Remodelling an antibody interface with an 8-oxo-dGTP diphosphatase

The target was an 8-oxo-dGTP diphosphatase from Acidobacteriota, or possibly one domain of it: MTTVAAGILRRNGEVLICRRAPGSSHAGKWEFPGGKVDGAETPAEALVRELDEELGIVASGLAEIDRYPFAYPGRVPILLVFFDVGSFSGEPENRVFGEIRWARPETFGQFDFLEGDAPLLLSHFGIRPPGMA

The starting antibody Fv, with heavy and light chains each numbered sequentially, was: VH: DVQLQESGPSLVKPSQTLSLTCSVTGDSITDDIWSWIRKFPGNRLEYMGYVIDEEITYYNPSLKSRISITRDTSKNQYYLDLNSVTTEDTATYYCANSVSEYWGQGTLVTVSA VL: DIVLTQSPATLSVTPGNSVSLSCRASQSVYKLVHWYQQKSHESPRLLIKYSSELMSGIPSRFSGSGSGTDFTLSINSVETEDFGMYFCQQVLLQPLTFGGGTKLEIK

Structure prediction before any mutation:
């Protein structure tokens, strides 16, 4: 099963969110930065590598806050693993996304996040998926 | 230049709460993540936890519900509270910033009846 | 928790000689190891971050290397001011953990 690690980066009461690039799968959807676990990496190692590659930062002090399988319609399941990022050095530079943005968690309902992120958004940010009463 | 200074009692009785203050100068505590670290007799270091803001903290599971780390931005200070101490909590307590580049001088706290 | 094992526990050296201190992690921590020096009655001093990045103001005789599980702090031509305790720390995963230390002492 493919594992995807993603990070919750916090600064001044805001969280870094990223819009997927035009031409990518799920283009225009918002996500937390991260990527697939390669080879013999742990999810934590993969996240540090991906944040360096995508944003030019060195993340550290990771704490896993959630993990769950998710399957898009017609696709095999992936394992999503989310970390709070305790610290990072450097200023995030957008190297791969359509947009990166520091946003307050209370505004997350205004962003069209990946469906796979919905459980995390509900349980850790109190954001209900669109169409729920 | 960033400087950190621990203050608080040097002697605490078992079952009481150990309370320490870290005073930060040369930077605002809103600009970094602030940690407590302790060094036991015999040179064992333990990372205790950190505070970012009033809602976002991390606590080492070894300390469980005994620990609280808080801050007061108006005083540029952050605090350690460790409940129900025993003699095993005797240590030198340090405050430090997130990358542990700046450390306070340390304060020895002895837990003894 | 990730266990860091430092060896040797004590290293006796004549000033002018070079030494290497070892830190081994119980699981991979990528390059996310910091090295500290602590002299008697002082707070720890960050020497090297991220395995190999020498901090500003630290003499160039100090260097670090390693990735994964095996990390080394090297001191080329030890000076008398270098004697004291040396600790490694992994900074990948909470709780952050330290090695048990290596005491560098005069032979």
């Amino acid at each position: 099963m493919t594992t995807v690690a993603a990070g919750i980066l916090r600064r001044n009461g805001e969280v870094l969110i990223c819009r997927r690039a035009p031409g990518s799968s799920h283009a225009g959807k918002w996500e937390f930065p991260g990527g697939k676990v390669d080879g013999a990496e742990t999810p934590a190692e993969a996240l540090v590598r991906e944040l360096d590659e995508e944003l030019g930062i060195v993340a550290s002090g990771l704490a896993e806050i959630d993990r769950y399988p998710f399957a898009y319609p017609g696709r095999v399941p992936i394992l999503l693993v989310f970390f709070d990022v305790g610290s990072f050095s450097g200023e995030p530079e957008n190297r791969v996304f359509g947009e990166i943005r520091w946003a307050r968690p209370e505004t997350f309902g205004q962003f069209d996040f990946l469906e796979g992120d919905a459980p995390l958004l509900l349980s850790h940010f109190g954001i209900r998926p669109p169409g729920m009463a | 230049d960033v400087q950190l200074q621990e203050s608080g009692p040097s002697l605490v009785k078992p079952s009481q709460t150990l309370s320490l203050t870290c005073s930060v100068t040369g930077d605002s505590i809103t600009d970094d993540i602030w940690s407590w670290i302790r060094k036991f007799p015999g040179n064992r270091l333990e990372y205790m936890g950190y505070v970012i803001d009033e809602e976002i903290t991390y606590y080492n599971p070894s300390l469980k519900s005994r620990i609280s780390i808080t801050r007061d931005t108006s005083k540029n200070q952050y605090y350690l509270d460790l409940n129900s101490v025993t003699t095993e909590d005797t240590a030198t307590y340090y405050c430090a910033n997130s990358v542990s580049e700046y450390w306070g001088q340390g304060t020895l706290v002895t837990v003894s009846a | 928790d990730i266990v860091l094992t430092q060896s040797p526990a004590t290293l006796s050296v004549t000033p002018g000689n070079s030494v290497s201190l070892s830190c081994r992690a119980s699981q991979s921590v990528y390059k996310l190891v910091h090295w500290y020096q602590q002299k008697s009655h002082e707070s720890p001093r960050l020497l090297i971050k991220y395995s190999s990045e020498l901090m500003s103001g630290i003499p160039s005789r100090f260097s670090g290397s390693g990735s994964g599980t095996d990390f080394t702090l090297s001191i080329n031509s030890v000076e008398t001011e270098d004697f004291g305790m040396y600790f490694c720390q992994q900074v990948l995963l909470q709780p952050l953990t330290f090695g048990g230390g290596t005491k560098l002492e005069i032979k």

All structures and outcomes described here were computed predictions, and no affinity was measured.

The first round scored the heavy V99H variant, and the predicted verdict was beneficial. In CDR-H3, Val99 had only grazed target Ser87, whereas His99 rested against Ser89 on the same strand. The larger, polar ring probably reached this serine-bearing surface more easily. The variant became the current lead.

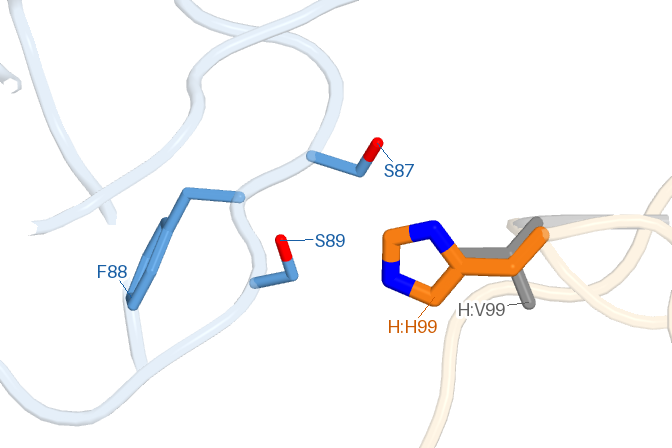
Heavy V99H beside target Ser87, Phe88 and Ser89, with the old side chain gray, the new one orange and the target blue. In every panel, a dashed line is a polar contact in that particular model; a bond that most other predictions lack is treated as absent in the text.

Predicted binding after light Y30K was about the same as for the current lead. Tyr30 in CDR-L1 had lain against Val48 of a target helix; lysine kept that contact and added target Glu45, while heavy Tyr58 met target Ala63. Pairing opposite charges brought no evident reward, and the change was dropped.

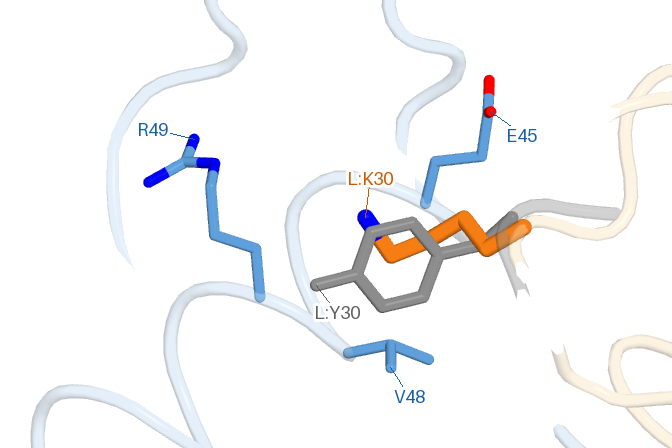
Light Y30K beside target Glu45, Val48 and Arg49.

Light L93F and Q94F were evaluated together and hurt predicted binding. In CDR-L3, Phe93 touched target Ala44 and Leu62 as leucine had. Phe94 retained target Gly61 and the main-chain hydrogen bond with Leu62, but lost Ala63. New hydrogen bonds from heavy Tyr50 and Tyr58 did not compensate. Adjacent rings may have been too bulky here, and neither was kept.

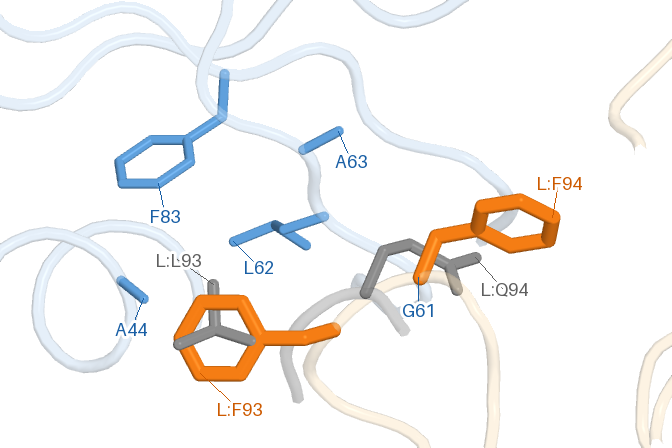
Light L93F and Q94F beside target Ala44, Gly61, Leu62, Ala63 and Phe83.

What light L92I with L93D did to modelled binding was to reduce it sharply. Ile92 preserved the main-chain bonds with target Gly61 and Leu62 and extended its contact from Ala44 to Glu45 and Val48. Asp93, however, merely brushed target Ala44, Leu62 and Phe83. A carboxylate beside these nonpolar residues was the likelier cause, although it was not tested alone. Both changes were discarded.

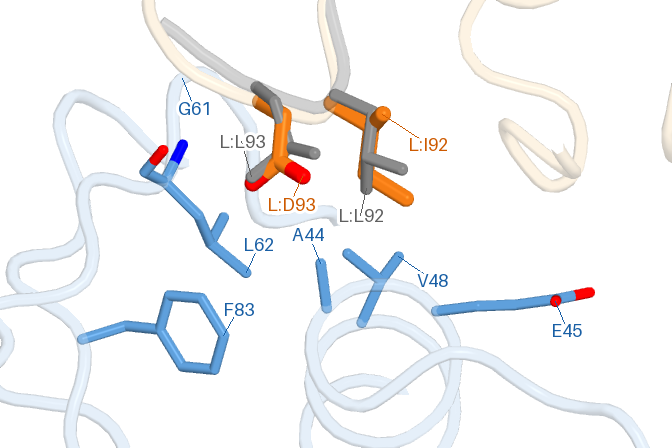
Light L92I and L93D beside target Ala44, Glu45, Val48, Gly61, Leu62 and Phe83.

Benchmarked against the current lead, light Y50W with L93V ranked lower for predicted binding. Tryptophan in CDR-L2 still covered target Val58 and touched Ser89, but lacked the hydrogen bond that tyrosine had made to that serine. The shorter Val93 scarcely reached target Ala44 and Leu62. Either loss could have been responsible, and the lead stood.

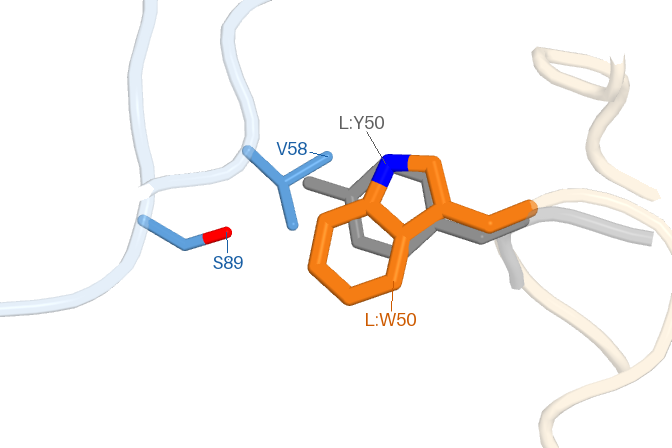
Light Y50W beside target Val58 and Ser89.

The next round combined heavy I56V with light Y30L, and the computed consequence for complex formation was a gain. Val56 in CDR-H2 met target Arg10 as isoleucine had, and Leu30 added target Glu45 to the existing Val48 contact. Heavy Tyr58 gained target Ala63, while heavy His99 left Ser89. Lys30 had made the same contacts without benefit, so either leucine's nonpolar shape or the smaller heavy residue may have mattered. Both changes entered the current lead.

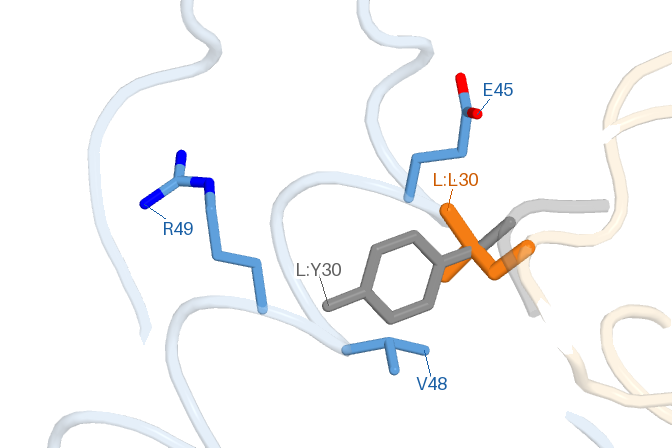
Light Y30L beside target Glu45, Val48 and Arg49.

Heavy Y50H with S98Y was scored next, and the predicted effect was detrimental. Tyr50 in CDR-H2 had touched target Gly86, but histidine found no stable partner. In CDR-H3, Tyr98 covered target Gly86 and Ser87, where serine had hardly reached Ser87. Meanwhile light Tyr50 lost its hold on target Ser89, and light Leu32 left Val48, suggesting a cost spread across both chains. The pair was set aside.

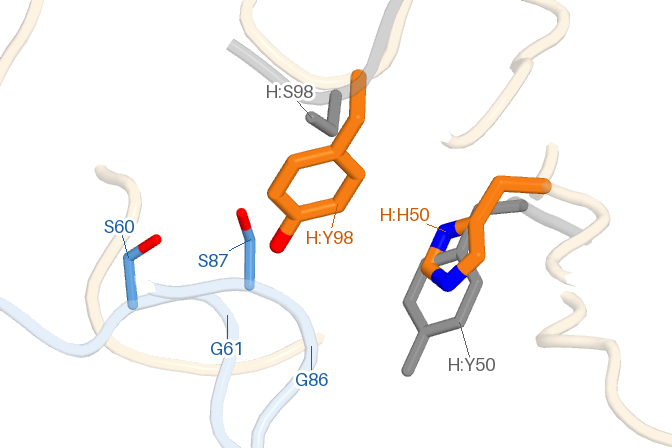
Heavy Y50H and S98Y beside target Ser60, Gly61, Gly86 and Ser87.

Expected binding after heavy I33Q with S98Y was essentially unchanged. Gln33 in CDR-H1 hydrogen-bonded to the backbone of target Gly86, which isoleucine had only skimmed, and Tyr98 sat as before. Contacts from heavy Tyr50, heavy Tyr58 and light Leu32 disappeared, perhaps cancelling these gains. Tyr98 was thus tolerable in this pairing, casting some suspicion on His50 in the preceding round. Neither change was retained.

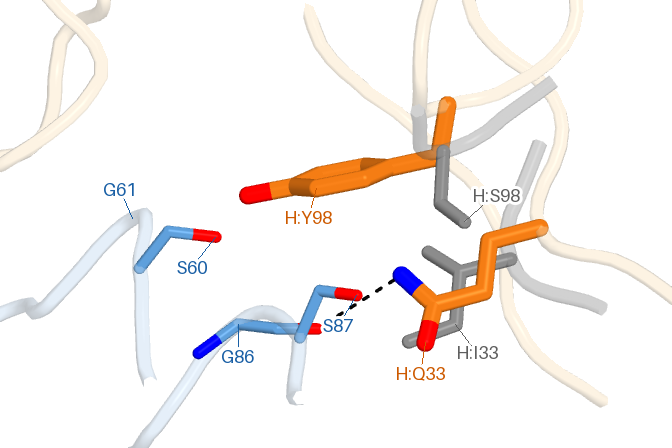
Heavy I33Q and S98Y beside target Ser60, Gly61, Gly86 and Ser87.

Evaluated as a pair, heavy I52Y and light L92F helped predicted binding. Tyr52 in CDR-H2 kept isoleucine's contact with target Arg10 and added hydrogen bonds to the backbone of Arg11, Asn12 and Gly13, where a strand runs into a loop. Phe92 spread from target Ala44 onto Glu45 and Val48 while preserving its main-chain bonds. Heavy Tyr50 left target Gly86, and light Leu93 loosened from Ala44. Both a hydroxyl near exposed backbone and a ring against the helix were plausible gains, but their shares could not be separated. This variant became the current lead.

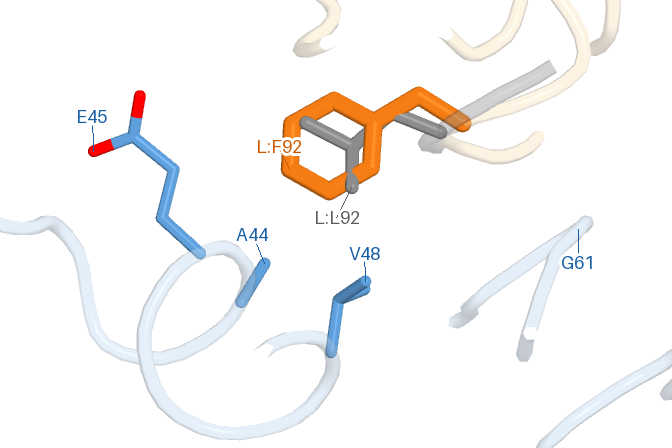
Light L92F beside target Ala44, Glu45, Val48 and Gly61.

Relative to this lead, light Q94M did essentially nothing to modelled binding. Methionine reproduced glutamine's contacts with target Gly61, Leu62 and Ala63, including the main-chain bond. A long, flexible side chain therefore seemed to matter more than the amide. Gln94 was kept.

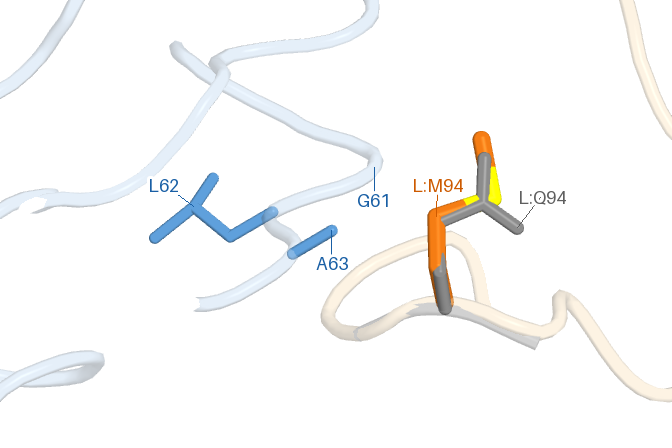
Light Q94M beside target Gly61, Leu62 and Ala63.

Set against the current lead, heavy S98L with light Q94S ranked far lower for predicted binding. Leu98 made fuller contact than serine with target Gly86 and Ser87. Ser94 hydrogen-bonded to the backbone of target Gly61 and kept the main-chain bond with Leu62, but no longer lay along Gly61 to Ala63; heavy Tyr58 also lost Ala63. Uncovering that stretch was a reasonable explanation, although Leu98 could not be cleared. Both were abandoned.

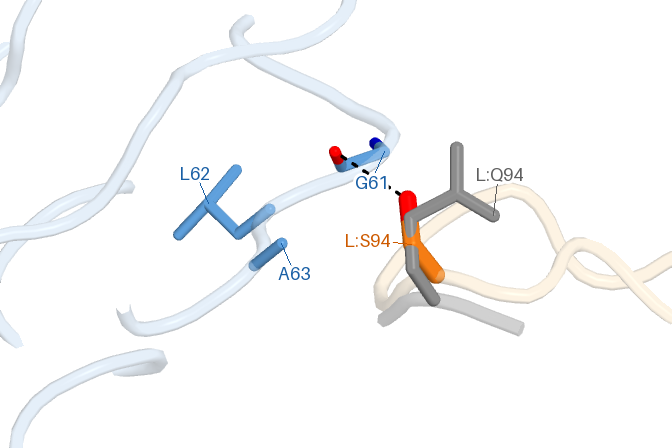
Light Q94S beside target Gly61, Leu62 and Ala63.

For heavy V56T with light L32M, the expected consequence for complex formation was a loss. Thr56 still met target Arg10, and Met32 in CDR-L1 added target Ser60 to leucine's contact with Val48. However, light Val91 lost target Ser60, and light Tyr50 lost Ser89 along with its hydrogen bond. The longer methionine may have displaced its neighbours, though the more polar threonine could also have contributed. The lead was unaltered.

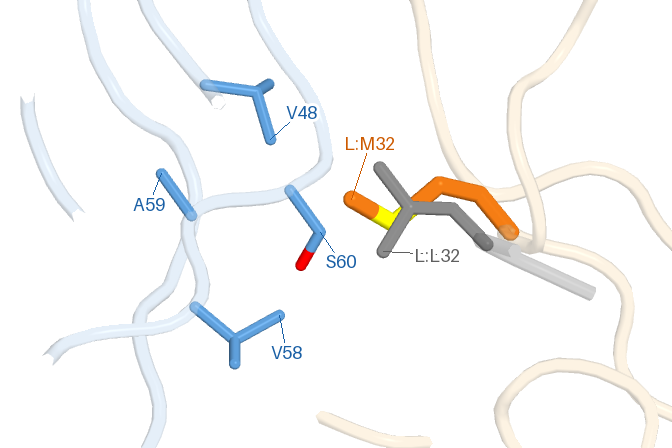
Light L32M beside target Val48, Val58, Ala59 and Ser60.

Scoring light S28Y with L93V gave a detrimental prediction. Tyr28 in CDR-L1 exchanged serine's hydrogen bond to target Glu45 for simple contact, and light Leu30 lost that glutamate. Val93, like leucine in this lead, only brushed the target. The contacts pointed to position 28, but Val93 had also appeared in an earlier unfavourable pair. Neither change went forward.

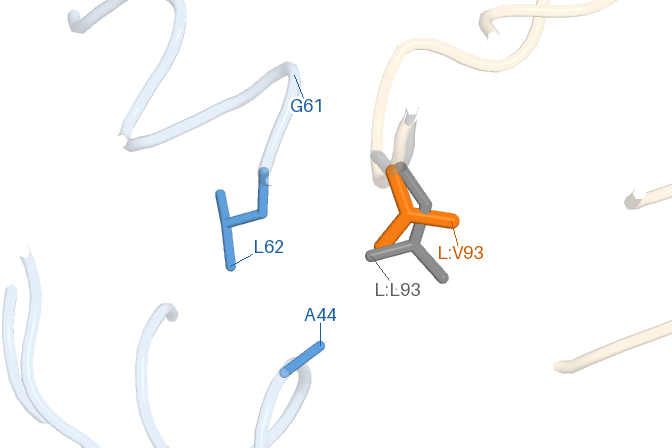
Light L93V beside target Ala44, Gly61 and Leu62.

Computed binding after heavy I33P was about the same. Isoleucine had skimmed target Gly86 and Ser87, and proline skimmed only Gly86, which heavy Tyr50 touched again. This peripheral position appeared to contribute little, and Ile33 remained.

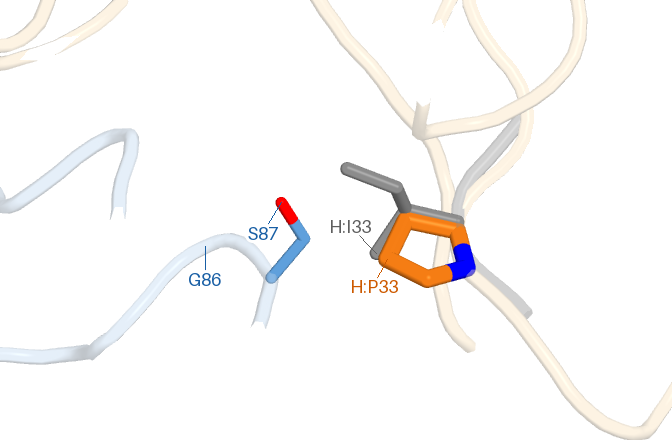
Heavy I33P beside target Gly86 and Ser87.

Heavy S98Q was evaluated alone and neither helped nor hurt predicted binding. Glutamine lay against target Ser87 and hydrogen-bonded to the backbone of Gly86, going well beyond serine's slight contact. The added contacts did not account for the flat result, and Ser98 was retained.

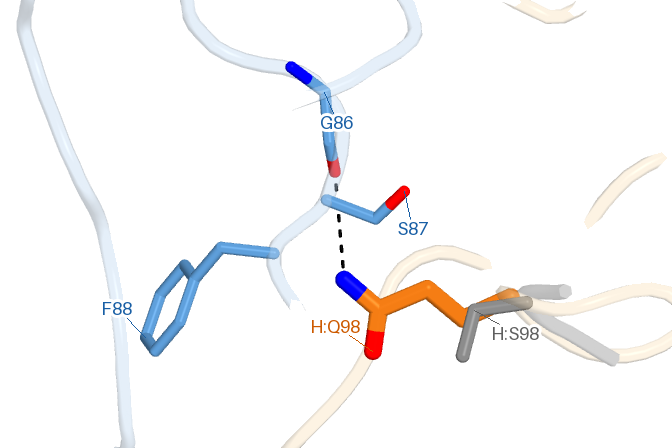
Heavy S98Q beside target Gly86, Ser87 and Phe88.

The best design overall carried heavy I52Y, I56V and V99H with light Y30L and L92F. It ranked far above the starting antibody for predicted binding, and its interface was modelled with confidence. Its sequence was: VH: DVQLQESGPSLVKPSQTLSLTCSVTGDSITDDIWSWIRKFPGNRLEYMGYVYDEEVTYYNPSLKSRISITRDTSKNQYYLDLNSVTTEDTATYYCANSHSEYWGQGTLVTVSA VL: DIVLTQSPATLSVTPGNSVSLSCRASQSVLKLVHWYQQKSHESPRLLIKYSSELMSGIPSRFSGSGSGTDFTLSINSVETEDFGMYFCQQVFLQPLTFGGGTKLEIK

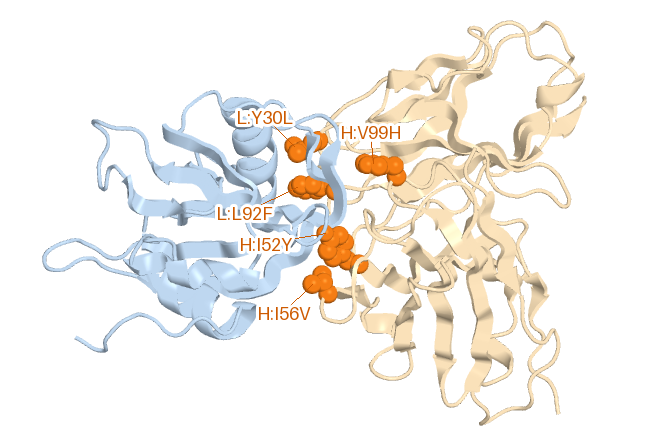
The final complex, with the target pale blue, the antibody pale orange and side chains differing from the start as orange spheres.

The predictions favoured an interface centred on CDR-L3, with light Val91, Phe92 and Gln94 bonding through their main chain to target Gly61 and Leu62. Light position 94 suited a long, flexible residue, glutamine or methionine, reaching target Ala63 alongside heavy Tyr58. Nonpolar light Leu30, Leu32 and Phe92 covered the target helix at Ala44, Glu45 and Val48, while light Ser28 and Tyr50 supplied hydroxyls to target Glu45 and Ser89. On the heavy chain, the favoured arrangement placed a small nonpolar Val56 at target Arg10 and Tyr52 against the backbone of Arg11 to Gly13. Heavy His99 helped when introduced, although its contact did not persist.

The predictions gave no reward for extra contact with target Gly86 and Ser87 from heavy positions 33 and 98. They disfavoured designs that replaced light Leu93, particularly with aspartate, put serine or phenylalanine at light position 94, or gave up the hydrogen bonds to target Glu45 and Ser89. Those warnings all came from paired changes, so they applied more firmly to the combinations than to any single residue.